Client: The site on this target, an (S)-ureidoglycine aminohydrolase cupin domain-containing protein from Actinomycetota, is mostly beta strand, with nonpolar side chains mixed among hydroxyls and charges. How does a binder cover the greasy parts without stranding polar groups away from water?

The target sequence is: MAVHGVEIWVDGANSAGIWQVSPGPSYFRQDENEVIYVLSGRMTVTPDGGEPLDVGAGDIAVFPLGWAGSWVIHETLRKVYITFG

The starting binder, a 121-residue nanobody, is: QVQLQESGGGLVQPGGSLRLSCAASGFTVRDSLMSWVRQAPGEGREWVSVILPNTDITYYVDSVKGRFTIARDNVKNTLYLLMDSLKSDDTAVYYCAKTEKGVYRPGYIYWGQGTQVTVSS

Predicted starting complex, target first:
């Protein structure tokens, strides 16, 4: 997986930017609250023990602090992200 | 001591079938994010399929959807890729991969040594 990002704004624990990732699976835990707006691409996110959710262009998704699970990027996904503590 | 060993590759005609196997040791396949990744000559690695931990949920890259099936055998601790309706574009080295859960980045990926699949007439 190839990851590219631009941090547009940082203020202490809070940040905003643009992030892009090529297709493939990822597995991780969130250490911050994150809200994303998907500019392009599509993915499926599956919280551990939970149900998969499809996310694509035009969607907003929220990953609360402590969220853990899998992301499967189906098409190169480009998003605006906002993280806050 | 994570080890992954792929097998089952070979030369096959277009339209043919193969079953790839990945024998795993040092971890439990059922509890792991397991995937197949391929690398065609002169190209980067392309993920092919994934099976999610502790579930039967699977995903595929669009180019193989309907033709390939990922599965695991929890007794043998082995991951499989059943490939049907093979095309010349499927020619590649196929790798079994285990992805660990990361903290705020995708986790480390363990790779096998790969098995060659060649589709030609």
């Amino acid at each position: 997986m190839a990851v590219h990002g631009v941090e547009i704004w940082v203020d202490g624990a809070n940040s905003a930017g643009i992030w892009q990732v090529s297709p493939g699976p990822s597995y991780f835990r969130q250490d911050e609250n994150e809200v994303i707006y998907v500019l392009s691409g599509r993915m499926t996110v599956t919280p551990d023990g939970g149900e998969p959710l499809d996310v694509g262009a035009g969607d907003i998704a929220v990953f609360p602090l402590g969220w853990a699970g899998s992301w499967v990027i189906h098409e190169t996904l480009r998003k605006v992200y906002i993280t806050f503590g | 001591q994570v080890q992954l060993q792929e097998s089952g590759g070979g030369l096959v005609q277009p339209g043919g079938s193969l079953r790839l196997s990945c024998a795993a040791s040092g971890f439990t396949v059922r509890d792991s994010l397991m995937s197949w990744v391929r690398q065609a000559p002169g190209e980067g690695r392309e993920w092919v399929s994934v099976i999610l931990p502790n579930t039967d949920i699977t995903y595929y890259v669009d180019s193989v959807k309907g033709r390939f099936t990922i599965a695991r055998d929890n007794v043998k601790n082995t991951l499989y890729l059943l490939m049907d309706s093979l095309k010349s574009d499927d020619t590649a080295v196929y790798y079994c991969a285990k992805t660990e859960k990361g903290v705020y980045r995708p986790g480390y990926i363990y790779w096998g040594q790969g098995t060659q699949v060649t589709v030609s007439s």

Consultant: We can compare variants, each built on the current lead, meaning the best design so far. Every structure and outcome here is computed, with no experimental confirmation. Numbering runs sequentially along each chain and follows no antibody scheme.

Client: Does I57->M make the nanobody a weaker binder?

Consultant: Not weaker, just equivalent in the prediction. In CDR2, isoleucine rests against the target's loop residue P52, and methionine does the same. Either nonpolar side chain seems adequate, and the starting design remains the current lead.

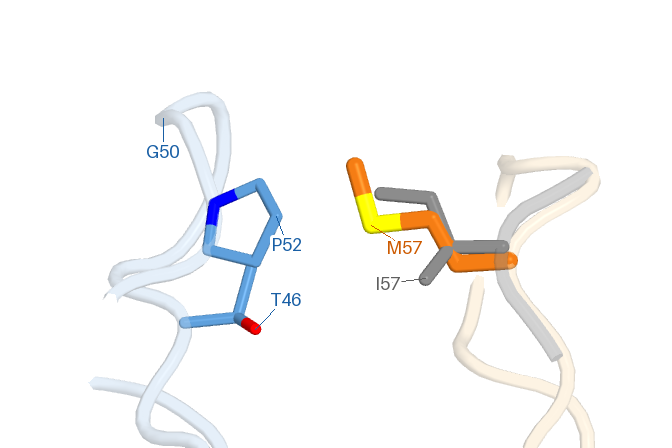
I57->M near target T46, G50 and P52, with the old side chain gray, the new one orange and target residues blue. Each close-up shows one of several predicted models, with close polar atoms joined by dashes; the text follows the consensus of the predictions, so the two can differ.

Client: Suppose someone swaps in T99->K. Is that an upgrade?

Consultant: No, a predicted downgrade. This CDR3 threonine only grazes target Y27. Lysine lies against target P25 and hydrogen-bonds to its backbone, while binder K101 gains a hydrogen bond to Y27. Burying a long, charged side chain may cost more than those contacts repay.

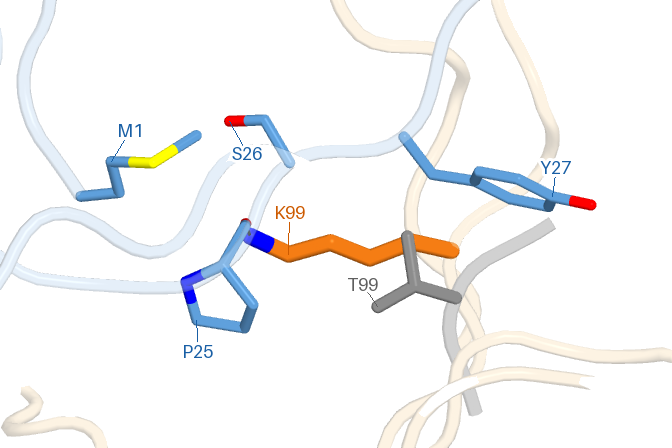
T99->K with target M1, P25, S26 and Y27.

Client: Is the K101->L variant predicted to bind more strongly?

Consultant: No, it appears comparable, so lysine stays. Leucine preserves this CDR3 position's contacts with target Y27 and F28 but gives up the salt bridge to D48. Binder L52 and P106 also pick up target S70 and V3, respectively. Either the salt bridge is worth little or the new contacts offset its loss.

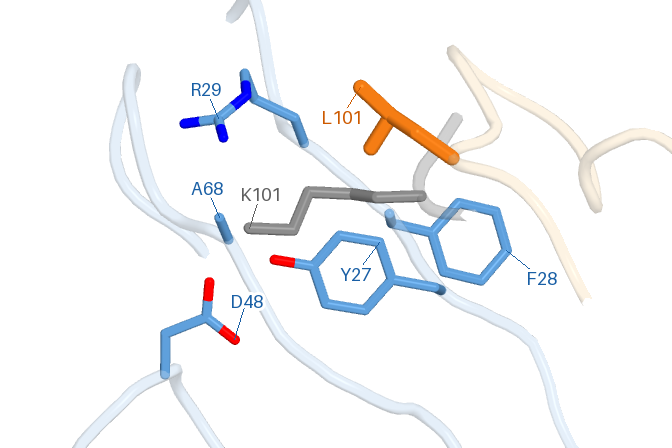
K101->L with target Y27, F28, R29, D48 and A68.

Client: True or false: P106->S boosts affinity.

Consultant: False; predicted affinity stays level. The CDR3 proline touches target S26, whereas serine finds no lasting partner. Binder G102 loses its backbone hydrogen bonds to target Y27 and R29, and binder Y104 gains a hydrogen bond to target E34. The loop seems to find an alternative arrangement of similar worth, and the current lead stands.

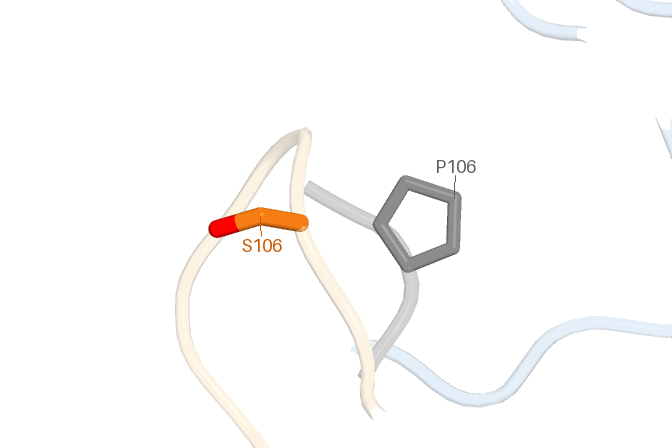
P106->S, with the old binder laid onto the new pose and no target residue close enough to draw.

Client: Is S35->F an upgrade or a downgrade?

Consultant: A large predicted downgrade. The small CDR1 serine just brushes target P25, and with phenylalanine the nanobody has no reliable placement on the target. There is probably too little room for a bulky side chain.

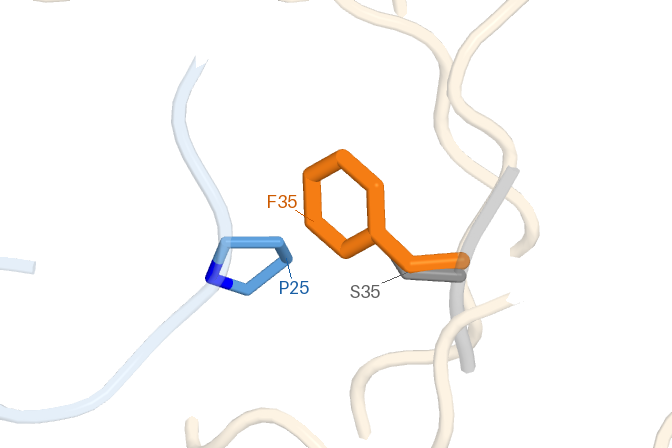
S35->F beside target P25.

Client: Should the L52->Y variant bind worse than the current lead?

Consultant: Yes, it is expected to bind far worse. This CDR2 leucine sits against target T46. Tyrosine leaves the binding geometry uncertain, so there are no new contacts to interpret, but a broad, rigid ring may fit poorly where leucine does well.

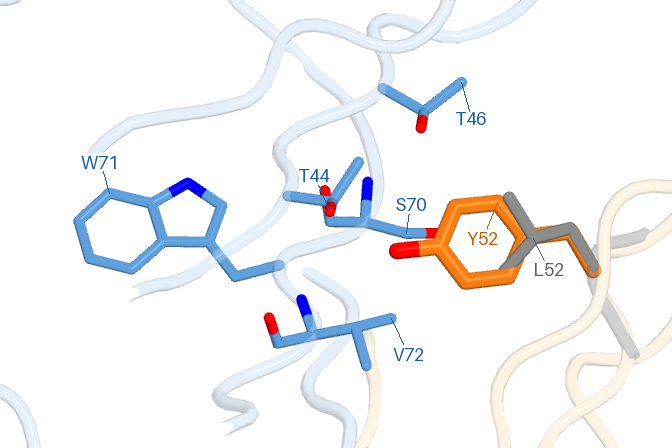
L52->Y laid onto the earlier design's pose, with target T44, T46, S70, W71 and V72.

Client: Can you tell me whether L33->V weakens binding?

Consultant: Yes, predicted binding is much weaker. From CDR1, leucine spans target P25, S26 and Y27, and with valine no convincing complex emerges. Valine is also nonpolar, but it is shorter and branches next to the backbone, which suggests that reach and shape matter here.

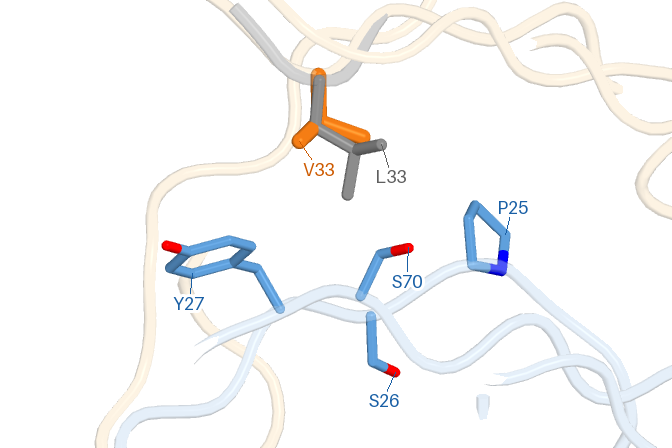
L33->V with target P25, S26, Y27 and S70.

Client: Would swapping in G107->V be an upgrade?

Consultant: No, a downgrade as modelled. This CDR3 glycine makes a backbone-to-backbone hydrogen bond with target Y27. Valine touches target M1 instead, and binder G102 also loses its backbone bonds to Y27 and R29. A branched side chain plausibly keeps the loop from lying along the target strand.

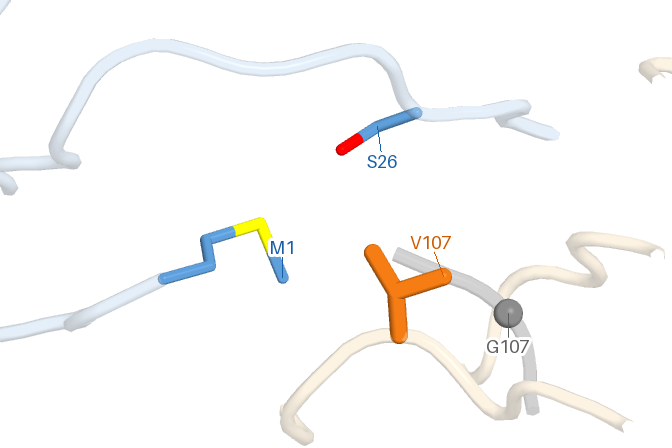
G107->V with target M1 and S26, the old binder laid onto the new pose.

Client: Does the prediction have L33->T binding more strongly?

Consultant: No, it appears to bind far more weakly. Leucine's contact with target P25 through Y27 gives way to a complex too uncertain to read. Threonine has roughly valine's shape with a hydroxyl in place of a methyl, so it may share the same lack of reach.

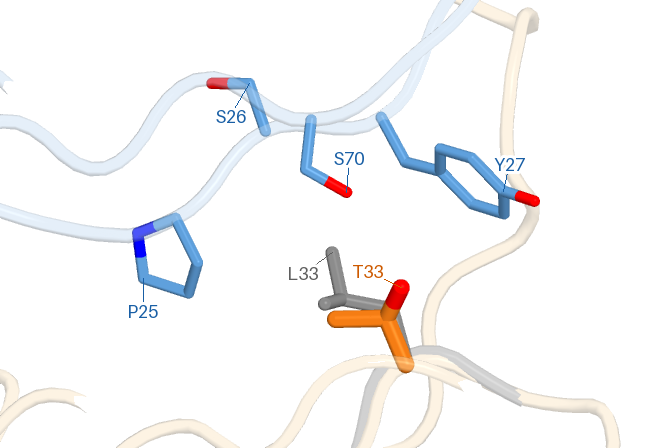
L33->T laid onto the earlier design's pose, with target P25, S26, Y27 and S70.

Client: True or false: L52->G raises affinity.

Consultant: False; computed affinity falls sharply, and no dependable binding mode remains. Glycine removes the side chain that meets target T46 and makes the backbone more flexible. Taken with tyrosine, this suggests that the space needs filling, but with a particular shape.

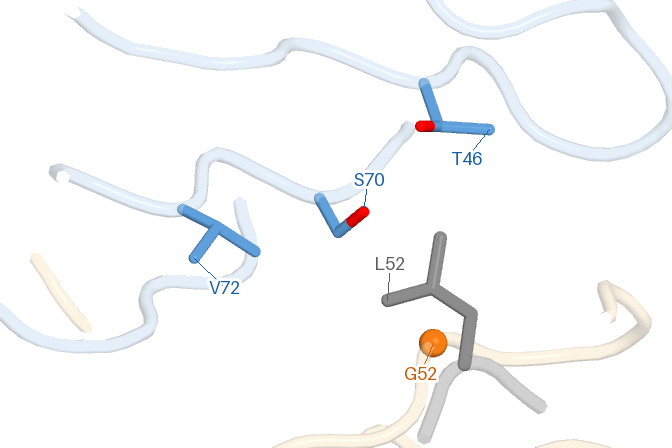
L52->G with target T46, S70 and V72.

Client: Which is E100->A, an upgrade or a downgrade?

Consultant: Neither; a sideways move in the prediction, and it is not carried forward. Glutamate and alanine both only skim target Y27 from CDR3, although binder L33 loses its contact with target S26 in the variant. The negative charge seems to contribute little.

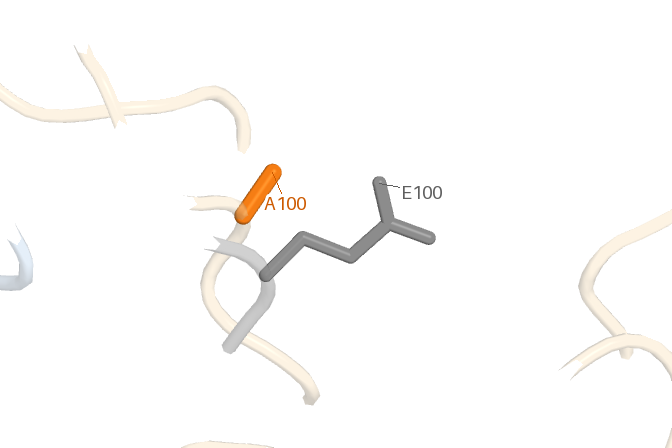
E100->A, with no target residue close enough to draw.

Client: In deciding what to keep, should I expect L52->F to bind worse than the current lead?

Consultant: Yes, far worse by prediction. Where leucine meets target T46, phenylalanine yields no trustworthy arrangement. Since it lacks tyrosine's hydroxyl, the ring itself is the likelier difficulty in both aromatic variants.

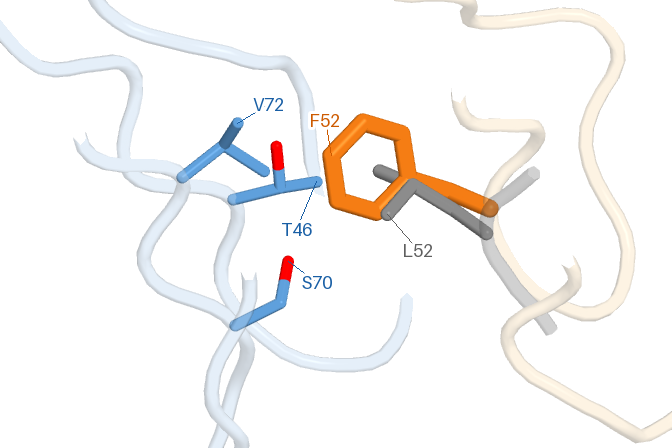
L52->F with target T46, S70 and V72.

Client: I wonder whether Y108->P makes this a weaker binder.

Consultant: Not weaker; it is predicted to be stronger, in fact, and becomes the current lead. Neither residue at this CDR3 position keeps a consistent contact with the target, so contacts do not explain the gain. Proline restricts the backbone and might help hold neighbouring G107 in its binding shape.

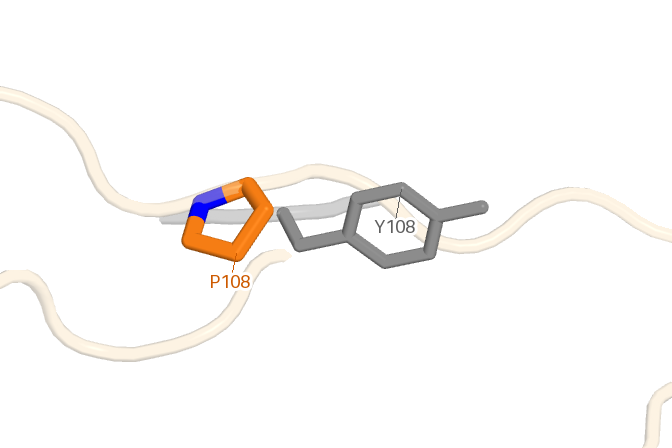
Y108->P, with no target residue near enough to be shown.

Client: Suppose L33->R goes into that new lead. Is it an upgrade?

Consultant: No, a steep predicted downgrade. Leucine here lies against target P25 and Y27, while the arginine variant cannot be placed with confidence. Arginine has ample length, but its charged tip probably suits this nonpolar spot poorly.

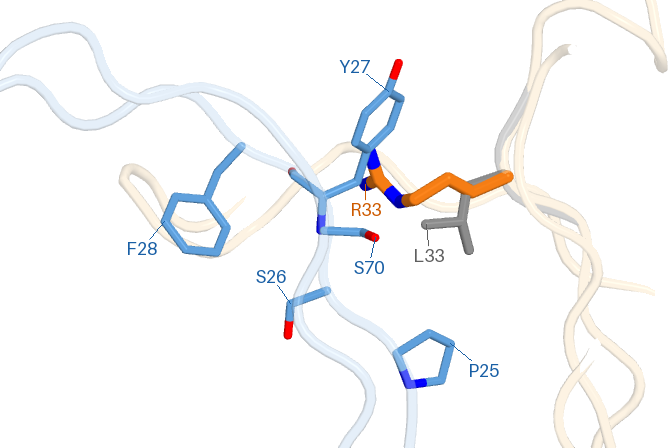
L33->R laid onto the earlier design's pose, with target P25, S26, Y27, F28 and S70.

Client: Is Y104->G predicted to bind more strongly?

Consultant: Yes, it appears to bind far more strongly, and it joins Y108->P in the current lead. The CDR3 tyrosine leans on target D31, whereas glycine forms a backbone-to-backbone hydrogen bond with target R29. Binder D62 also regains the salt bridge to target R42 seen in the starting design, although binder K101 now sits near the like charge of R29. Glycine allows backbone angles that other residues disfavor, which may let the loop pair further along the strand.

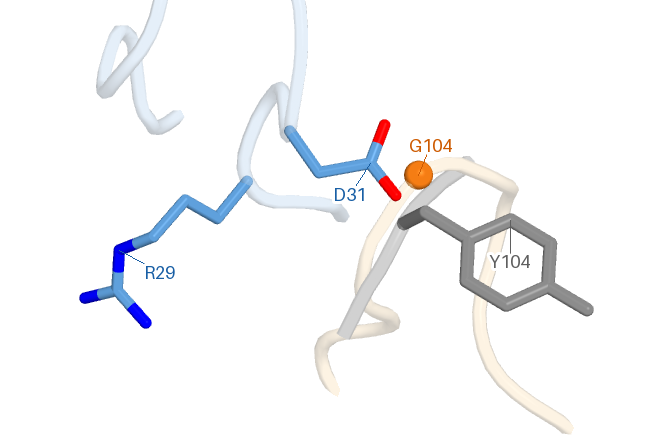
Y104->G with target R29 and D31.

Client: For binding, is S35->L an upgrade or a downgrade?

Consultant: A large downgrade, as computed. Leucine presses against target P25, which serine hardly reaches, and binder L52 and P106 gain contacts with target S70 and F28, respectively. However, binder G107 loses its backbone bond to target Y27. As with phenylalanine, bulk here seems to disturb the fit, even though it adds contacts.

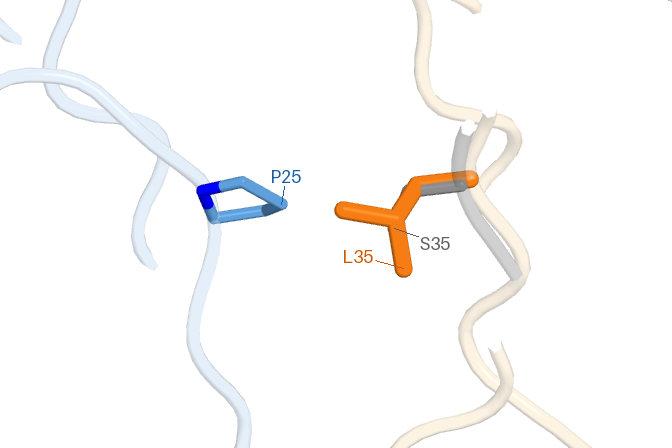
S35->L beside target P25.

Client: Should K101->L, made in the current lead, bind worse than that lead?

Consultant: No, it is expected to bind about the same, so lysine again stays. Leucine retains the contacts with target Y27 and F28 while shedding both the attraction to D48 and the possible repulsion from R29. Level outcomes in both backgrounds suggest that hydrocarbon contact with those aromatic residues is enough here.

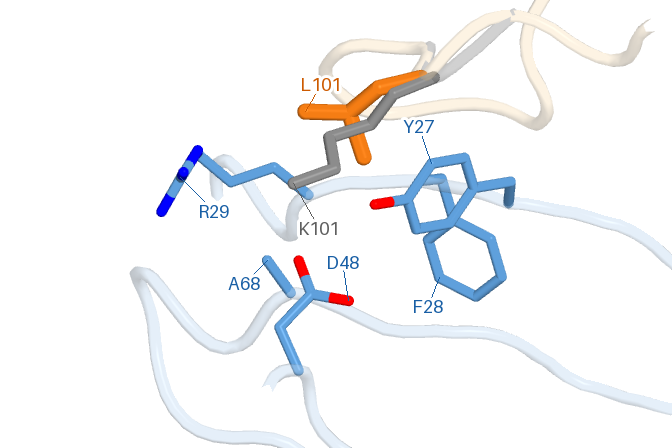
K101->L in the current lead, with target Y27, F28, R29, D48 and A68.

Client: Which design ranks best overall?

Consultant: The one carrying Y104->G + Y108->P. It is predicted to bind far better than the start, and its modelled interface is confident.

Its sequence is: QVQLQESGGGLVQPGGSLRLSCAASGFTVRDSLMSWVRQAPGEGREWVSVILPNTDITYYVDSVKGRFTIARDNVKNTLYLLMDSLKSDDTAVYYCAKTEKGVGRPGPIYWGQGTQVTVSS

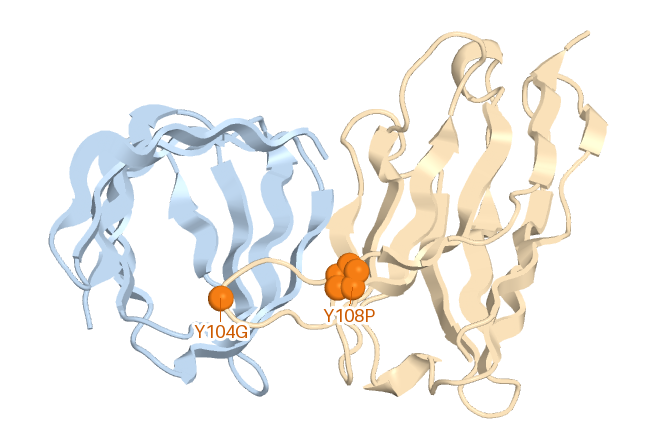
The whole final complex, with the target pale blue, the binder pale orange and the side chains that differ from the start as orange spheres.

Client: What does this target want from a binder?

Consultant: The predictions favor a closely fitted nonpolar surface beside a CDR3 that bonds to a target strand through its backbone. The binder's glycines 102, 104 and 107 make those bonds with target Y27 and R29, and proline is favored at 108, perhaps for loop shape. Leucine is the preferred residue among those compared at binder position 33, against target P25 and Y27, and at 52, against T46. Binder position 35 does best with its small serine.

Binder W47, V50 and Y59 cover the area around target P25 and V72, and binder D62 pairs with target R42, but no variant tests them. Binder positions 57, 100, 101 and 106 each tolerate the one alternative examined.

The predictions argue against bulk at binder position 35, short branched or charged side chains at 33, aromatic rings or glycine at 52, lysine at 99 and valine at 107. At this site they favor a matched shape and backbone pairing over simply adding contacts.